Biochemist: What are the two sequences?

Structural biologist: The target is a putative bacterial redox-active protein of the C_GCAxxG_C_C family: MNERIKKAVENYTSGYNCAQSILCAYSSTIGMTESEAYRLAEGFGSGMGGLQETCGAVSGMFTVLSYLNSDGTPGSKKTRGITYKKVRDSAGKFKDLYGSLICREILLNNDGIGCVKKVEDAAKILELFLADSQKDKVSPSEKAVNE

The starting design is a 69-residue minibinder: QSAKEEFERLYERTMRDIERLGDERQKQKFRRVARALKRQFDPANPGNQEDYIFQLAFAEQVVERRLRQ

Backbone model:
Amino acid sequence: MNERIKKAVENYTSGYNCAQSILCAYSSTIGMTESEAYRLAEGFGSGMGGLQETCGAVSGMFTVLSYLNSDGTPGSKKTRGITYKKVRDSAGKFKDLYGSLICREILLNNDGIGCVKKVEDAAKILELFLADSQKDKVSPSEKAVNE
Amino acid sequence: QSAKEEFERLYERTMRDIERLGDERQKQKFRRVARALKRQFDPANPGNQEDYIFQLAFAEQVVERRLRQ
């Protein structure tokens, strides 16, 4: 099992919520401290504050993909289309496993499947997209005109 | 009350309501959901207890709605 996937699962079993589990496991990958990731993700557990809406593992996965694929230029739409596509594609893989992105639907459609399994599977999906994303991104030095 | 007591009380209520459903297939479905949540609930891990209480509360809401139909 990949170290980040193990960390995400360990985070959940240590008491992190689903969103914190993912985002904290990937905090160094996105250049965020674990404390910052923990705070950012806190409201998205239990389908966003307990509402049983979007699964927190999914929200965490989308946050990592968004951060890594966006060029971060305020006002620019240059990377939005690619970011949305990766979000939709990762969502599709999660839906293939669970039939939905929504906590309340996953619960009823999968006989009360555990949050640990959802965190693990979201991290596995994320690893596939992170590997592809890193291949697609040219290093900053290669994009610069004359260093 | 402790999170363990809260979960147990909710679980007992949920199981009673499930047994009142008229459709045996629905009964079996909701029994599986509630029992899975009980197996996952760990009173020794306080950080995750809220998840399972929230999920069980939602399952009970759905069962109650079905009872009114």

The structures and binding effects here are a model's predictions, presumably reasonable but not measured.

Biochemist: Where does the binder sit?

Structural biologist: Its second helix lies along the target's Leu107, Leu108 and the loop from Asp111 to Gly114. Its third helix reaches those leucines too, along with target Tyr12, Ser46, Gly50 and Arg104.

Biochemist: What does the first trial, Arg32→Phe/Leu37→Met/Phe58→Gln, do?

Structural biologist: Binder Arg32 forms a salt bridge with target Asp111, Leu37 rests on target Leu107, and Phe58 covers target Arg104 and Leu108. The edits are predicted to impair binding severely. No reliable placement emerges, perhaps because a charge pair and an aromatic contact go together.

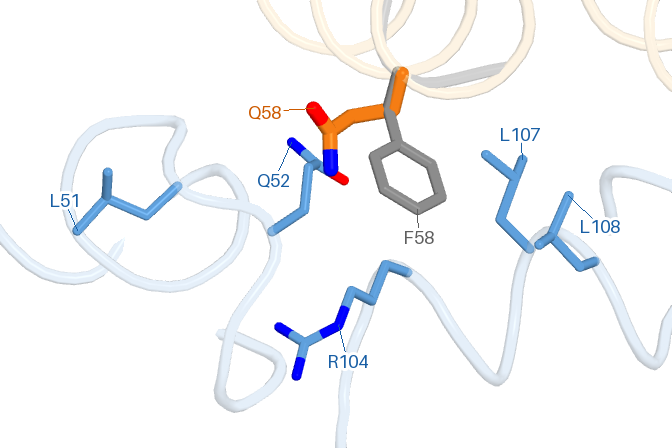
Phe58→Gln, overlaid on the parent's pose near target Arg104, Leu107 and Leu108, with the old side chain gray, the new one orange and target residues blue. These views use one predicted model apiece and draw its polar contacts as dashes; the text follows the consensus of the predictions, so the two can differ.

Biochemist: And Ala59→Val?

Structural biologist: Binder Ala59, in the third helix, has no consistent target contact. Valine is predicted to stabilize the complex, and this design becomes the parent. It grazes target Leu107 and Leu108, plausibly extending the hydrophobic contact.

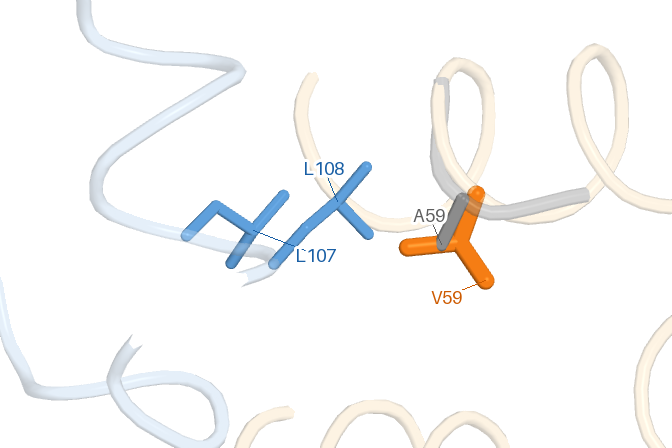
Ala59→Val beside target Leu107 and Leu108.

Biochemist: What about Phe30→Leu/Asn45→His/Phe58→Tyr?

Structural biologist: Binder Phe30 brushes target Leu108, Asn45 in the loop hydrogen-bonds to the backbone of target Thr13, and Phe58 now meets target Gln52, Arg104 and Leu108. The variant is superior by the score, so all three carry forward. Leu30 still brushes Leu108, His45 finds no regular partner, and Tyr58 keeps Arg104 and Leu108. These contacts don't explain the gain.

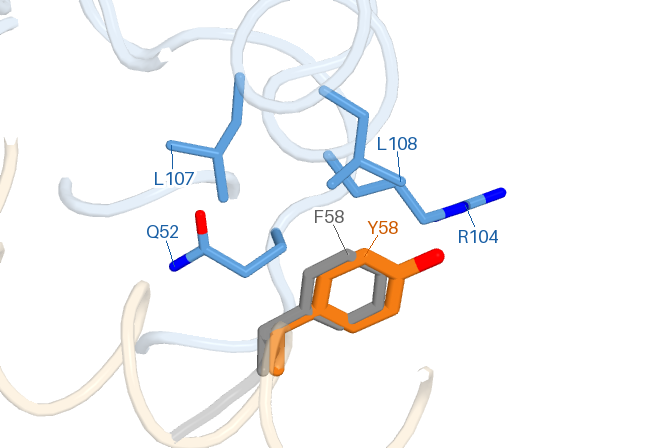
Phe58→Tyr among target Gln52, Arg104, Leu107 and Leu108.

Biochemist: How does Tyr58→Gln fare?

Structural biologist: The binder's ring lies against target Arg104 and Leu108. Replacing it is predicted to impair binding. Glutamine keeps Arg104 but loses Leu108, suggesting that a broad aromatic face spans the two better.

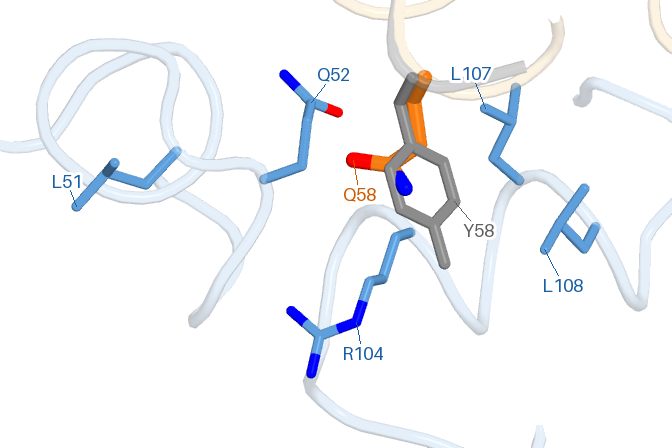
Tyr58→Gln near target Gln52, Arg104, Leu107 and Leu108.

Biochemist: And Glu8→Asp?

Structural biologist: Binder Glu8 sits in the first helix, away from the target. Predicted binding is essentially unchanged, and the parent stays. Aspartate keeps the charge and is likewise out of reach.

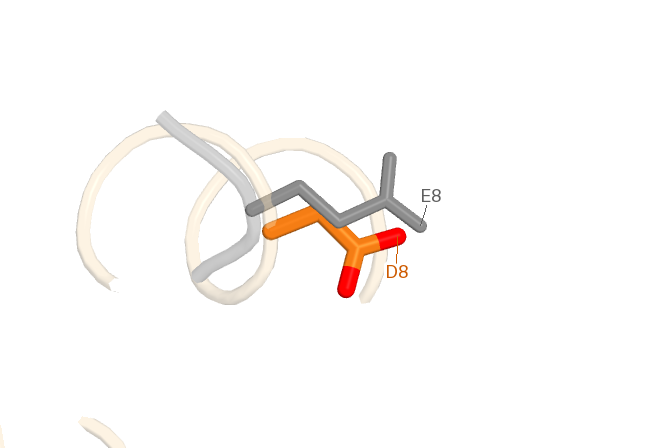
Glu8→Asp, with no target residue close enough to draw.

Biochemist: What happens with Ala36→Ser?

Structural biologist: Binder Ala36 nestles against target Gly112. The variant is level with the parent by the score and is not kept. Serine retains that contact and hydrogen-bonds to the backbone of target Asp111 and Gly112, perhaps only repaying the cost of taking its hydroxyl out of water.

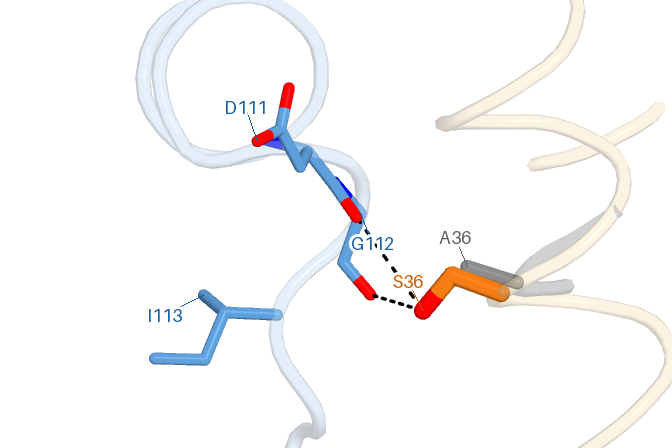
Ala36→Ser beside target Asp111, Gly112 and Ile113.

Biochemist: And Gln40→Asn/Gly47→Ala/Phe54→Ile?

Structural biologist: Binder Gln40 hydrogen-bonds to the backbone of target Gly112 and Gly114, Gly47 skims target Gly15, and Phe54 rests on target Gly50. Predicted stability hardly moves, so the parent stands. Asn40 only grazes the loop, while Ala47 presses on Gly15 and Ile54 on Gly50 and target Gln52. Added packing may offset lost hydrogen bonds.

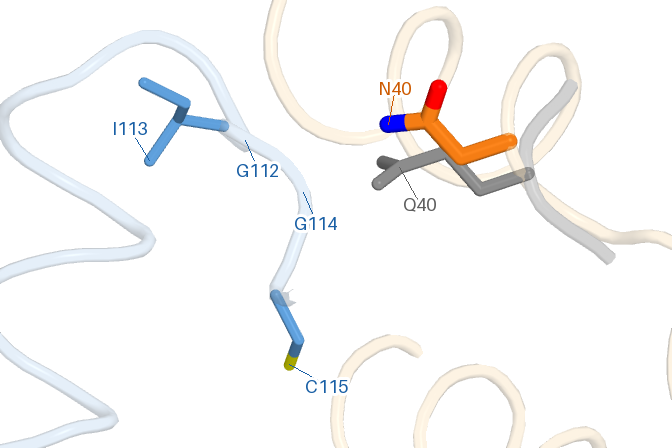
Gln40→Asn beside the target stretch from Gly112 to Cys115.

Biochemist: What does Leu37→Glu do?

Structural biologist: Binder Leu37, in the second helix, leans on target Leu107. The edit is predicted to destabilize the complex greatly. Glutamate still reaches Leu107, so the likely cost is a charge held against a hydrophobic surface. Binder Lys29 also trades its packing on target Leu108 for a backbone hydrogen bond.

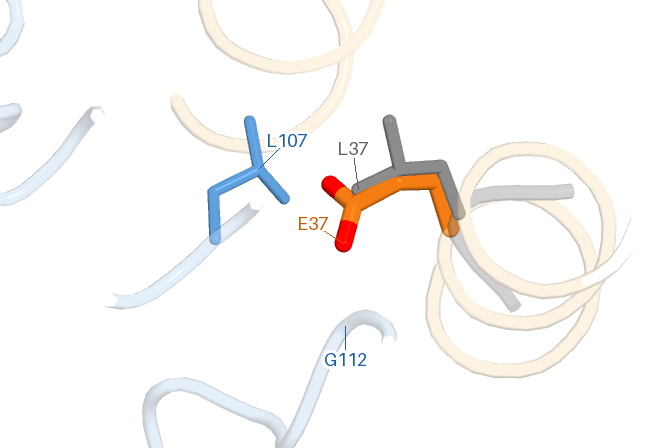
Leu37→Glu near target Leu107 and Gly112.

Biochemist: How about Phe54→Ile/Glu60→Ser?

Structural biologist: Binder Phe54 covers target Gly50, while Glu60 has no lasting target contact. The score is about even, and neither edit is kept. Ile54 lightly touches target Ser46, Gly50 and Gln52, and Ser60 stays clear, so the ring seems dispensable.

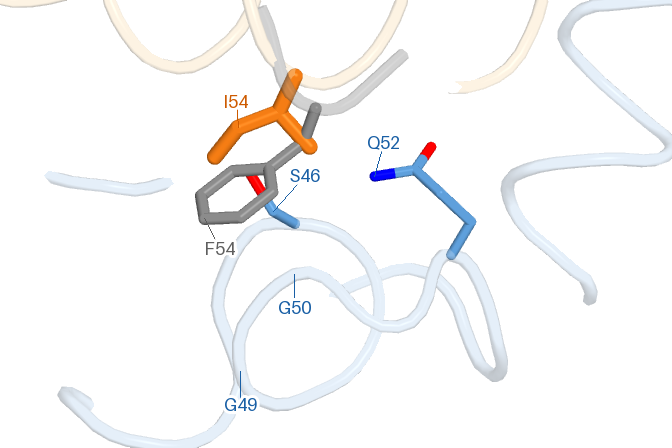
Phe54→Ile near target Ser46, Gly49, Gly50 and Gln52.

Biochemist: And Asp51→Asn/Gln55→Glu?

Structural biologist: In the third helix, binder Asp51 hydrogen-bonds to target Tyr12 and Gln55 lies on target Leu107. This pair is far inferior by the score. The model cannot place the binder with confidence. A charge beside Leu107 may again be costly, though losing Asp51's charge could matter too.

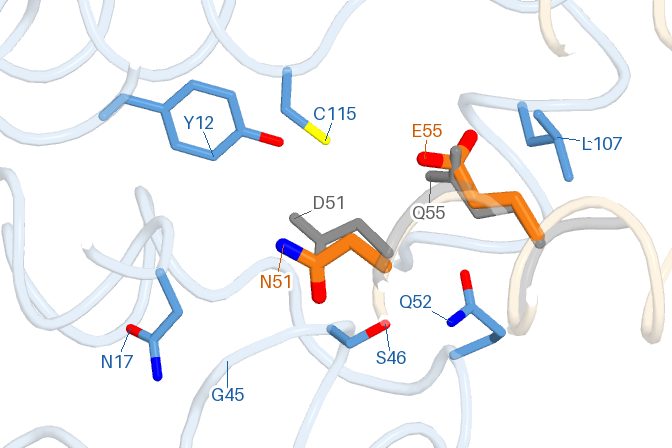
Asp51→Asn/Gln55→Glu, overlaid on the parent's pose near target Tyr12, Ser46, Gln52 and Leu107.

Biochemist: What about Pro43→Gly?

Structural biologist: Binder Pro43 ends the second helix without a regular target contact. Glycine is predicted to improve binding, giving a new parent. It makes no steady contact either, but binder His45 now packs against target Ser14 and Gly15 and hydrogen-bonds to the Ser14 backbone, while binder Asp51 loses its bond to target Tyr12. A more flexible backbone may let the loop settle onto the target.

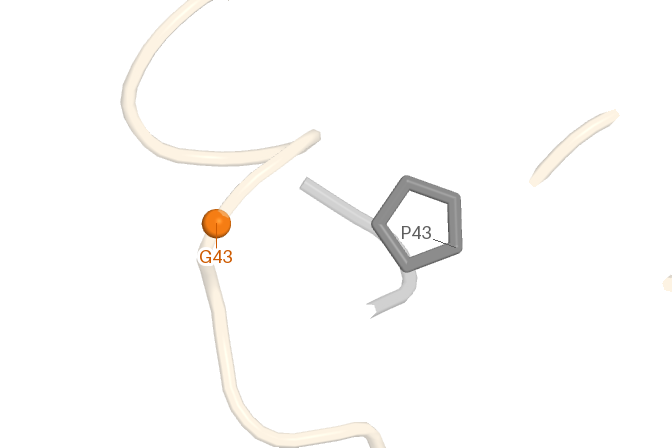
Pro43→Gly, with the old binder overlaid on the new pose and no target residue close enough to draw.

Biochemist: And Glu8→Asp on this parent?

Structural biologist: Binder Glu8 is still remote from the target. Predicted binding stays about the same, and the edit is dropped. Asp8 remains distant, and contacts gained elsewhere, such as binder Val33 with target Gly112, bring no evident benefit.

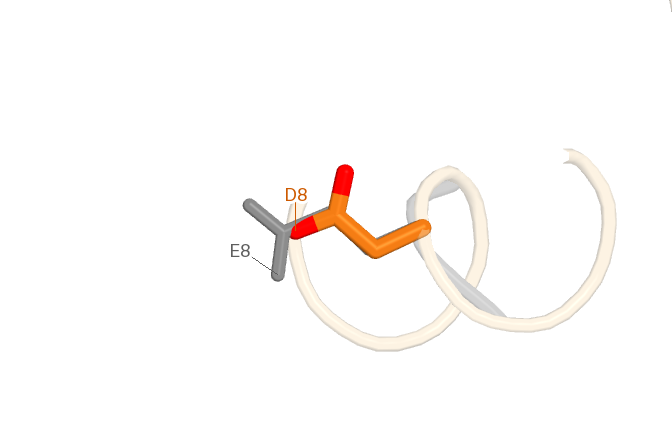
Glu8→Asp, with no target residue in drawing range.

Biochemist: How does Lys27→Arg fare?

Structural biologist: Binder Lys27, in the second helix, doesn't engage the target. The variant roughly ties by the score, leaving the parent in place. Arginine keeps the charge and finds no partner either.

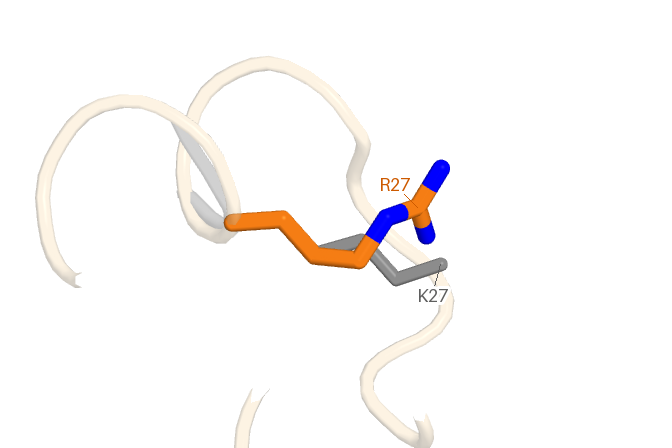
Lys27→Arg, with no target residue near enough to show.

Biochemist: And Arg32→Met/Gln40→Met/Gln55→Asp?

Structural biologist: Binder Arg32 pairs with target Asp111, Gln40 bonds to the backbone of target Gly112 and Gly114, and Gln55 rests on target Leu107. Together the edits are predicted to impair binding sharply. The methionines keep their packing but lose the salt bridge and hydrogen bonds. Asp55 bonds to target Gln52 yet puts a charge against Leu107, and binder Asn48 loses its bond to the backbone of target Tyr12. Any of these could contribute.

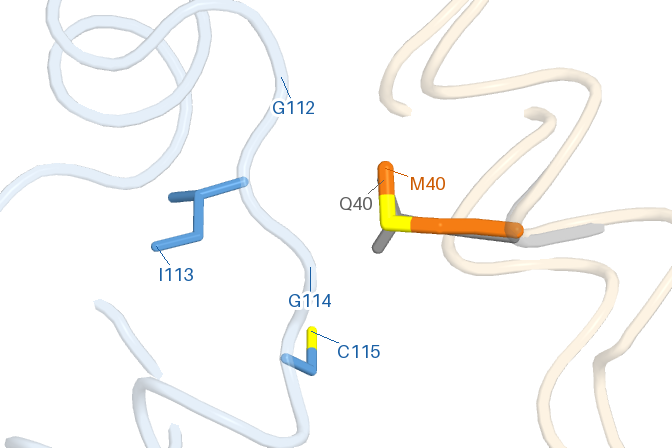
Gln40→Met beside the target stretch from Gly112 to Cys115.

Biochemist: What does Leu30→Ala/Val33→Leu do?

Structural biologist: Binder Leu30 grazes target Leu108, and Val33 fits against target Leu107 and Asp111. By the score, the variant is much inferior. The binder shifts: Ala30 loses contact, Leu33 moves to target Gln52 and Arg104, and binder Arg39 replaces Arg32 as Asp111's partner. Leucine may be too bulky at 33, though shrinking residue 30 could also unseat the helix.

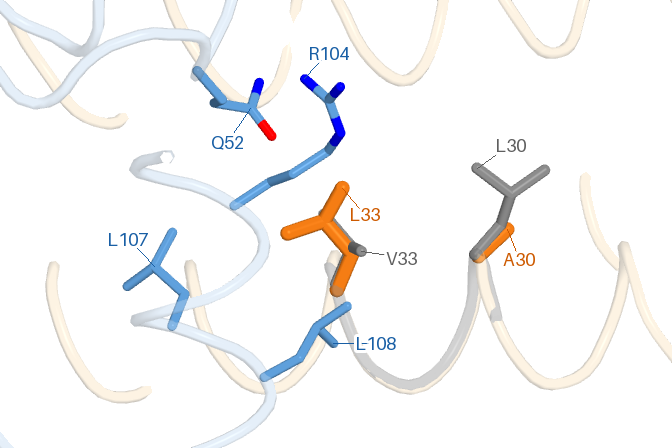
Leu30→Ala/Val33→Leu near target Gln52, Arg104, Leu107 and Leu108, with the old binder overlaid on the new pose.

Biochemist: And Gln40→Asn/Phe54→Ile?

Structural biologist: Binder Gln40 holds the backbone of target Gly112 and Gly114, and Phe54 sits on target Gly50. The pair is predicted to stabilize the complex and is kept. Asn40 bonds to the Gly112 backbone, and Ile54 lies against target Gln52. Binder Asp51 gains a bond to target Ser46, and binder Tyr52 packs on target Cys115 and bonds to its backbone. Smaller side chains may let the third helix seat better. These edits gave no gain in the earlier trial that had Ala47 and Pro43, so context seems to matter.

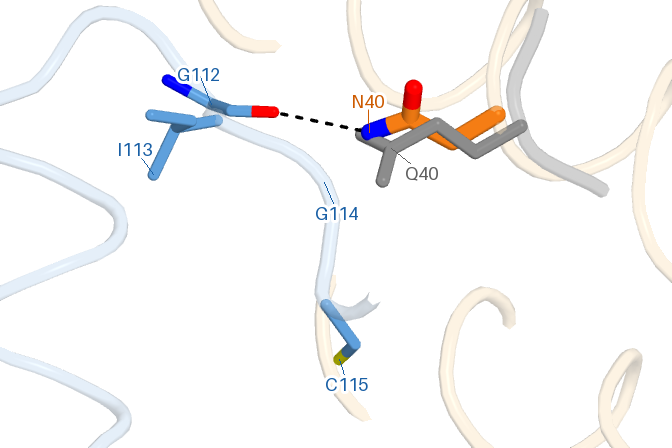
Gln40→Asn next to target Gly112, Ile113, Gly114 and Cys115.

Biochemist: Which design is best overall?

Structural biologist: That last one, far superior to the start by the score and with a confidently predicted interface. It carries Phe30→Leu/Gln40→Asn/Pro43→Gly/Asn45→His/Phe54→Ile/Phe58→Tyr/Ala59→Val.

Its sequence is: QSAKEEFERLYERTMRDIERLGDERQKQKLRRVARALKRNFDGAHPGNQEDYIIQLAYVEQVVERRLRQ

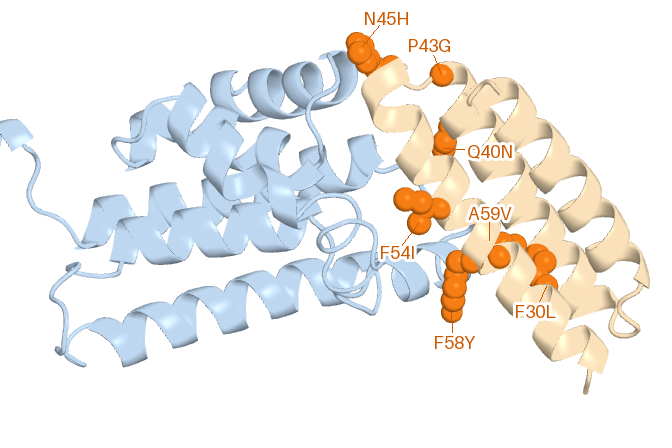
The whole final complex, with the target pale blue, the binder pale orange and side chains that differ from the start as orange spheres.

Biochemist: So what does this target want from a binder?

Structural biologist: The predictions favor uncharged cover over target Leu107 and Leu108, from binder Val33, Leu37, Gln55 and Val59, with an aromatic at 58 that also reaches target Arg104. Along the target's Asp111 and Gly112, they favor arginine at binder position 32, a small residue at 36 and an amide at 40. Glycine at binder 43 appears to help His45 reach target Ser14 and Gly15. In the third helix, binder Asn48, Asp51 and Tyr52 supply hydrogen bonds around target Tyr12, Ser46 and Cys115, and Ile54 packs on target Gln52.

They disfavor a charge at binder position 37 and losing the ring at 58. With less certainty, since these edits came in groups, they also argue against an acid at 55, removing Arg32, and enlarging 33 while shrinking 30.